User: How can a nanobody grip a helical surface where greasy side chains lie among charged and polar ones, which are costly to bury without partners? The target is a DUF493 domain-containing protein from Spirochaetota.

Target sequence: MIPGLTSDTIEFPVSYTLKVIMETSKGDENNINFITEVLIAMNIPFSNWSKKKSGEGKYTSYSVDITVETLIILRLLYTEIKANPDVKFAI

Starting nanobody: QVQLVETGGGLVQPGGSLKLSCAASGSVSIISLMGWYRQAPGKQRELVATMISSGGTESEDSVKGRFTISRDNAKNTVYLQMNSLKPEDTAVYYCNARNRYDPNEKYWGQGTQVTVSS

Expert: It must balance hydrophobic packing with polar pairing. Initially, binder Leu33, Leu47 and Ile52 cover target Met42, Ile72 and Ile73, while the binder's CDR3 loop meets target Glu37, Asn43 and Glu69. Numbering runs sequentially along each chain, not by an antibody scheme. All structures and binding effects here are computed, not measured.

User: After Thr57Ser + Pro103Val, does the nanobody bind more or less avidly?

Expert: More avidly, the prediction suggests, so this candidate becomes the incumbent, the design that further replacements build on. In CDR3, proline only grazes target Asn43, whereas valine rests against both Asn43 and Pro45. Binder Ile52 also gains target Ala41, while position 57 still just brushes target Leu76. The added packing plausibly helps, though neither replacement is tested alone.

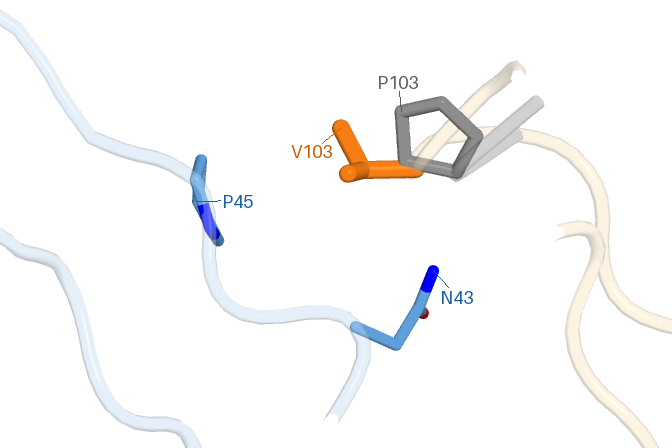
Pro103Val beside target Asn43 and Pro45, with the old side chain gray, the new one orange and target residues blue. In every panel, a dashed line is a polar contact in that particular model; only those that persist from model to model count as bonds in the text.

User: Suppose Arg98Tyr + Val103Thr comes next. What happens to binding?

Expert: Predicted binding decreases sharply. Tyrosine still touches target Asn43 but lacks arginine's hydrogen bond to it and salt bridge to target Glu69. The more polar threonine lets go of target Pro45, and binder Lys106 also loses its bridge to Glu69.

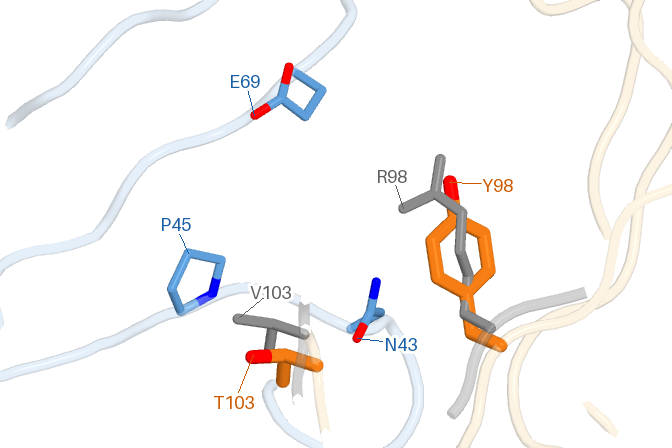
Arg98Tyr + Val103Thr beside target Asn43, Pro45 and Glu69.

User: Is binding worse or better with Glu58Arg + Arg98Ser?

Expert: Far worse in the prediction, with no reliable pose to inspect. The incumbent's Glu58, in CDR2, lies against target Ile72, Arg75 and Leu76. Arginine there might repel Arg75, but its effect cannot be separated from serine's.

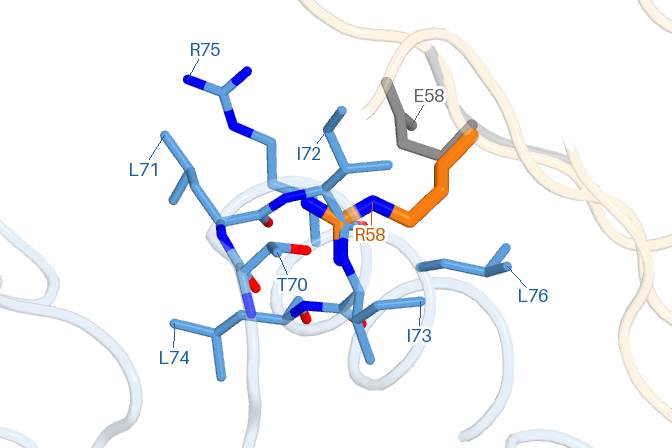
Glu58Arg laid onto the incumbent's pose, near target Ile72, Arg75 and Leu76.

User: Good or bad for binding: Leu33Phe + Ser59Tyr?

Expert: Very bad, as modelled, and the docking is uncertain. In the incumbent, CDR1's Leu33 sits against target Met42 and CDR2's Ser59 skims target Ile72. Two aromatic rings may be more than this fit accommodates.

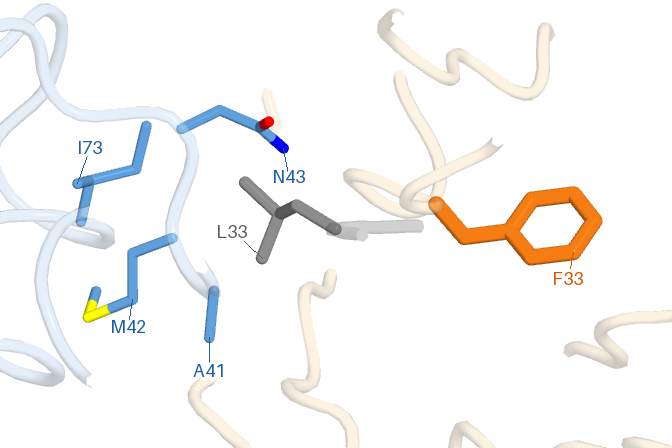
Leu33Phe near target Ala41, Met42, Asn43 and Ile73.

User: Does Gly56Leu + Ser59Phe make binding more or less avid?

Expert: Less avid, by prediction. Glycine in CDR2 hardly reaches the target, while leucine covers its Leu76, Thr79 and Glu80. Phenylalanine makes only glancing contact. Binder Leu33 gains target Asn43 and binder Ile52 loses target Glu80, so the contacts offer no clear explanation.

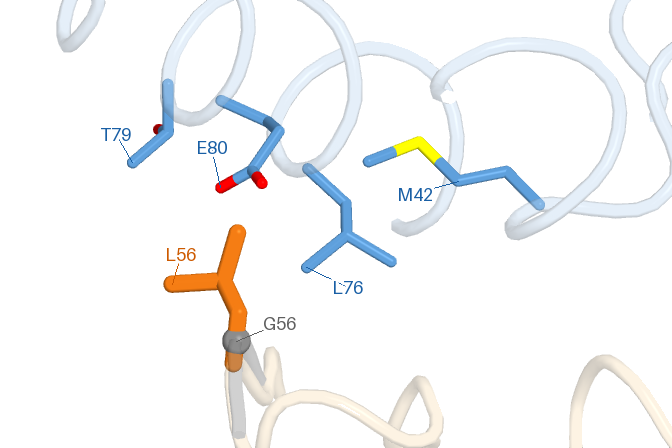
Gly56Leu near target Leu76, Thr79 and Glu80.

User: What happens if Ser32Asn + Lys106Arg goes in?

Expert: Computed binding decreases. Position 32 in CDR1 still touches target Ala41, and position 106 in CDR3 still pairs with target Glu69. Elsewhere, binder Arg100 loses its salt bridge to target Glu37 and binder Leu33 gains target Ile73, so the cost may be indirect.

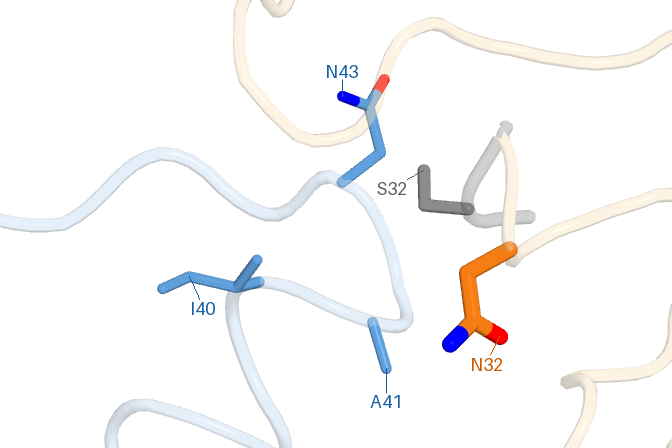
Ser32Asn beside target Ile40, Ala41 and Asn43.

User: Worse or better with Ile52Lys + Ser57Val + Ser59Ile + Arg98Asn?

Expert: Much worse, with no dependable complex predicted. The incumbent's Ile52, in CDR2, contacts target Ala41, Met42 and Glu80. Burying lysine's charge in that partly greasy spot could be costly, but four simultaneous replacements obscure the cause.

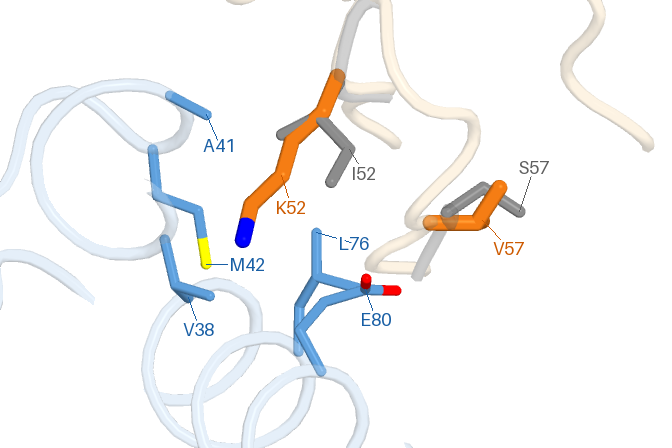
Ile52Lys + Ser57Val laid onto the incumbent's pose, near target Ala41, Met42, Leu76 and Glu80.

User: Is Gly56Asn + Val103Lys good or bad for binding?

Expert: Bad, the prediction says. Asparagine reaches target Thr79 and hydrogen-bonds to target Glu80, which also gains a bond from binder Ser54. However, lysine gives up valine's contact with target Pro45, and the binder loses the hydrogen bond from Arg98, the salt bridge from Lys106 and Glu60's contact with target Ile72. Those losses may outweigh the gains.

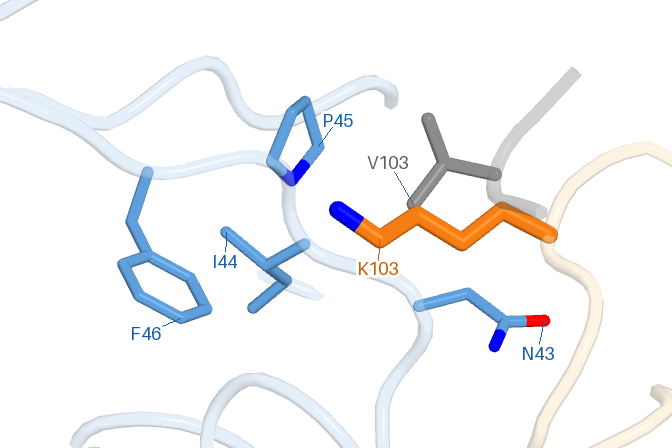
Val103Lys beside target Asn43, Ile44 and Pro45.

User: After Ser32Gly + Ile52Leu + Gly56Lys + Asn99Leu, is binding more or less avid?

Expert: Far less avid, as modelled. Binder Leu52 adds target Leu76, Lys56 forms a salt bridge with target Glu80, and Leu99 keeps the backbone hydrogen bond to target Asn43. Against that, binder Gly32 nearly leaves target Ala41, Glu60 leaves target Ile72, and Arg98 loses its hydrogen bond. This mixed picture does not explain so large a drop.

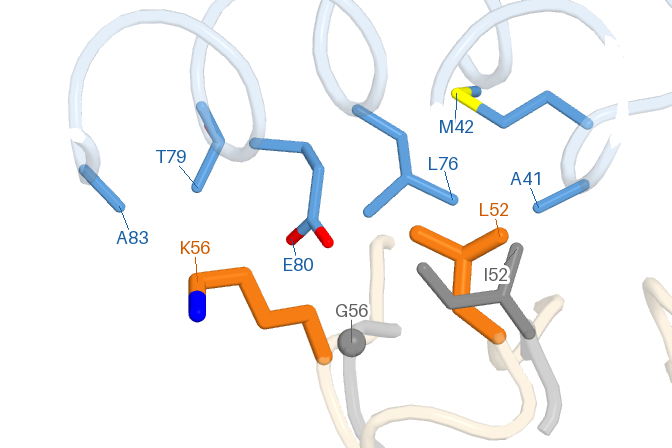
Ile52Leu + Gly56Lys near target Met42, Leu76, Thr79 and Glu80.

User: Say Ser32Tyr + Ser59Thr is introduced. How does binding respond?

Expert: It is expected to fall steeply, and no convincing pose emerges. The incumbent's small Ser32 sits directly against target Ala41, where tyrosine may lack room, although threonine could also contribute.

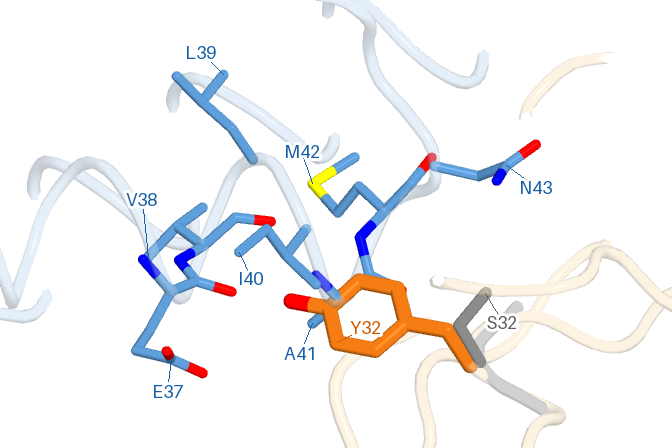
Ser32Tyr laid onto the incumbent's pose, near target Ile40, Ala41 and Met42.

User: Is binding worse or better with Ile30Asp + Ile52Thr + Gly56Ser + Val103Pro?

Expert: Far worse, by computation. Threonine loses isoleucine's hold on target Ala41 and Met42, proline loses target Pro45, and position 30 has no steady contact either way. Binder Ser54 and Ser56 gain hydrogen bonds to target Glu80, and binder Glu58 bridges to target Arg75, but these polar gains apparently cannot replace the hydrophobic packing.

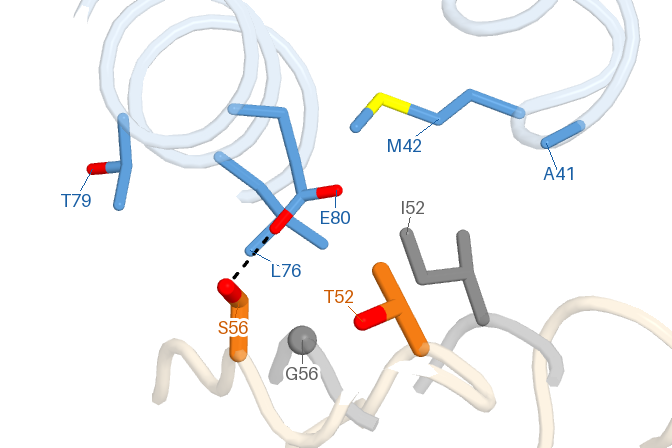
Ile52Thr + Gly56Ser near target Ala41, Met42, Leu76 and Glu80.

User: Good or bad: Ser59Val + Arg98Lys?

Expert: Bad for predicted binding. Lysine keeps arginine's charge but reproduces neither its hydrogen bond to target Asn43 nor its bridge to target Glu69. Valine, like serine, merely skims target Ile72. Binder Ile52 and Val103 also slip off target Ala41 and Pro45, respectively, which may matter.

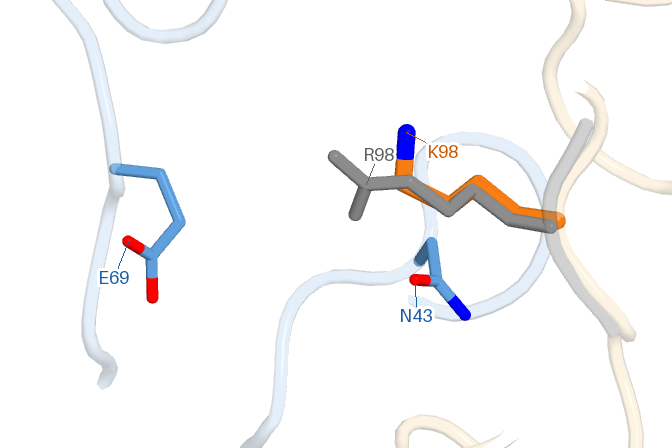
Arg98Lys beside target Asn43 and Glu69.

User: With Ser32Trp + Arg100Ile, does the nanobody hold on more or less avidly?

Expert: Much less avidly, according to a prediction that cannot settle its placement. Tryptophan may crowd target Ala41. Isoleucine cannot form the salt bridge that CDR3's Arg100 makes with target Glu37, though whether that matters is unresolved here.

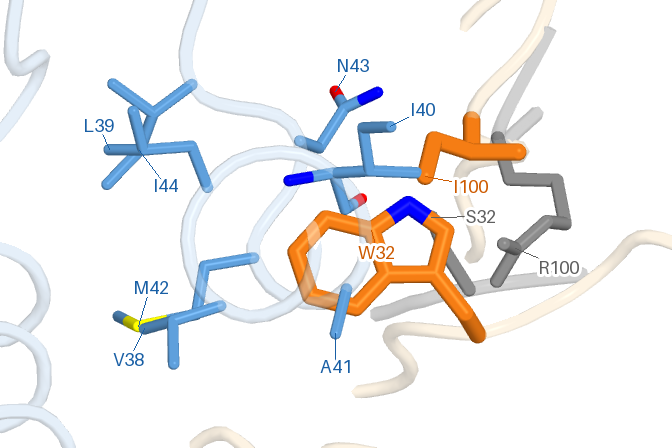
Ser32Trp + Arg100Ile laid onto the incumbent's pose, near target Ile40, Ala41 and Asn43.

User: What does introducing Ser57Arg + Arg98Ile do to binding?

Expert: Modelled binding decreases greatly. Position 57 remains marginal beside target Leu76, and isoleucine touches target Asn43 without arginine's polar links. Despite new hydrogen bonds elsewhere, binder Asn99 loses its backbone bond to Asn43 and binder Arg100 leaves target Ile40, suggesting that CDR3 sits less well.

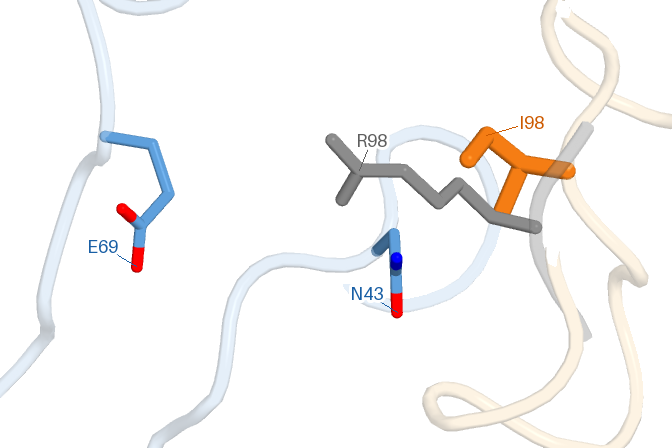
Arg98Ile beside target Asn43 and Glu69.

User: Worse or better with Ser32Asn + Ile52Ser + Asn99Leu + Lys106Arg?

Expert: Far worse, as computed, with a pose too uncertain to read. Serine probably cannot cover target Ala41 and Met42 as isoleucine does, but the other replacements may share responsibility.

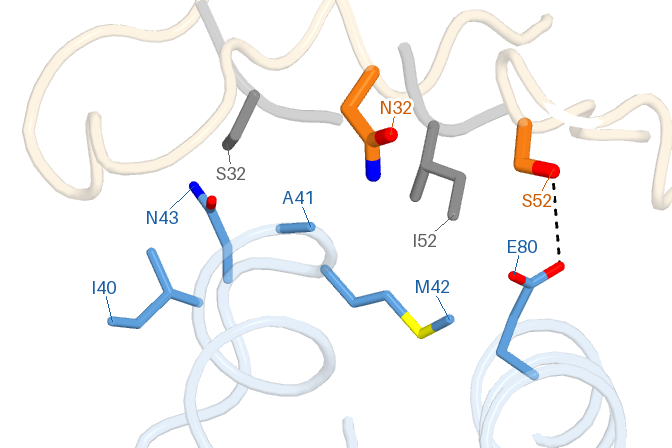
Ile52Ser + Ser32Asn near target Ala41, Met42 and Glu80.

User: Good or bad for binding: Ile52Leu + Arg98Gly?

Expert: Good, the prediction says, and this candidate becomes the incumbent. Leucine keeps target Ala41, Met42 and Glu80 and adds Leu76, spanning hydrophobic residues on two helices. Glycine scarcely touches target Asn43, which now hydrogen-bonds to binder Lys106. Both salt bridges to target Glu69 vanish, so they appear dispensable. Broader packing or a more flexible CDR3 could explain the gain, but leucine also appears in an earlier losing candidate, and neither replacement earns sole credit.

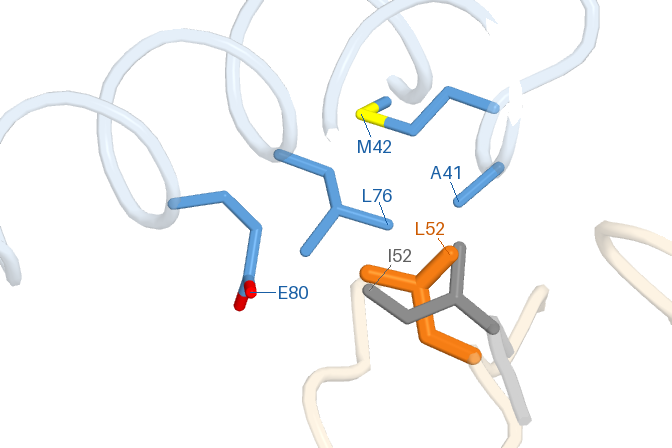
Ile52Leu among target Ala41, Met42, Leu76 and Glu80.

User: After Ile30Ser + Ser32Asn + Gly56Asn + Arg100Val, is binding more or less avid?

Expert: More avid, as modelled, making this the new incumbent. Binder Asn56 rests on target Thr79 and, along with binder Ser54, hydrogen-bonds to target Glu80, whose carboxylate suits such donors. Binder Asn32 keeps target Ala41, and Ser30 has no lasting contact. Valine gives up the bridge to target Glu37 and only brushes the surface, while binder Lys106 loses its hydrogen bond. The bonds to Glu80 may compensate, though both asparagines also occur in losing candidates, so context seems to matter.

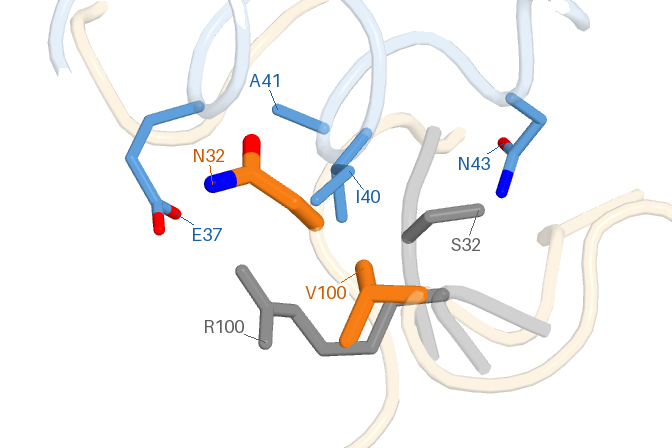
Arg100Val + Ser32Asn near target Glu37, Ile40, Ala41 and Asn43.

User: If Asn32Leu + Asn56Asp is introduced, what happens to binding?

Expert: Predicted binding decreases sharply, leaving no trustworthy pose, and the incumbent stays. Aspartate would swap a hydrogen-bond donor for a negative charge beside target Glu80, probably causing repulsion. Leucine may also fit poorly against target Ala41.

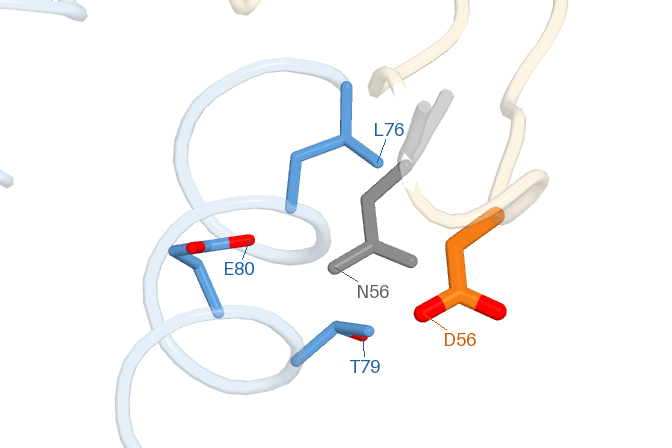
Asn56Asp near target Leu76, Thr79 and Glu80.

User: Which design is best overall?

Expert: The one carrying Ile30Ser + Ser32Asn + Ile52Leu + Gly56Asn + Thr57Ser + Arg98Gly + Arg100Val + Pro103Val. It is predicted to bind far better than the start, with a confidently modelled interface.

Final sequence: QVQLVETGGGLVQPGGSLKLSCAASGSVSSINLMGWYRQAPGKQRELVATMLSSGNSESEDSVKGRFTISRDNAKNTVYLQMNSLKPEDTAVYYCNAGNVYDVNEKYWGQGTQVTVSS

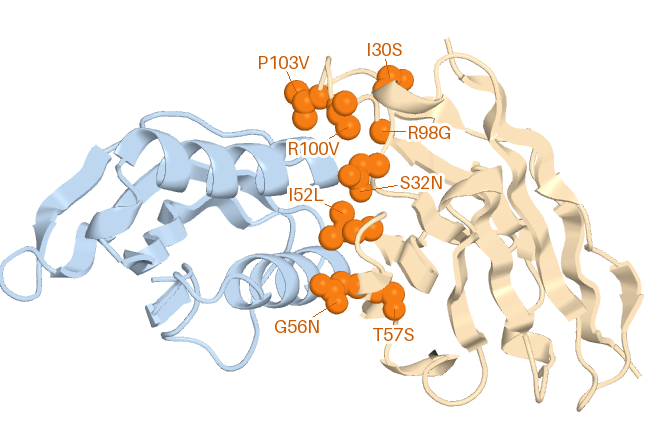
The whole final complex, with the target pale blue, the binder pale orange and side chains that differ from the start as orange spheres.

User: What does this target want from a binder?

Expert: The predictions favor aliphatic packing edged with hydrogen bonds. Binder Leu33 and Leu52 cover target Met42, with Leu52 extending to target Leu76. Framework Leu47 covers target Ile72 and Ile73, and binder Val103 meets target Pro45. Neutral donors at binder positions 54 and 56 suit target Glu80, while backbone hydrogen bonds link binder Leu33 and Asn99 to target Ala41 and Asn43, respectively. Target Arg75 lies against binder Glu58 and pairs with binder Asp61. Salt bridges to target Glu37 and Glu69 look optional, although glycine is the only replacement for binder Arg98 found in an improved candidate.

On the binder, the predictions lean against large or greasy side chains at 32, polar ones at 52 or 103, a negative charge at 56, a positive one at 58, and anything larger than serine at 59. Because every candidate combines replacements, these preferences remain inferences.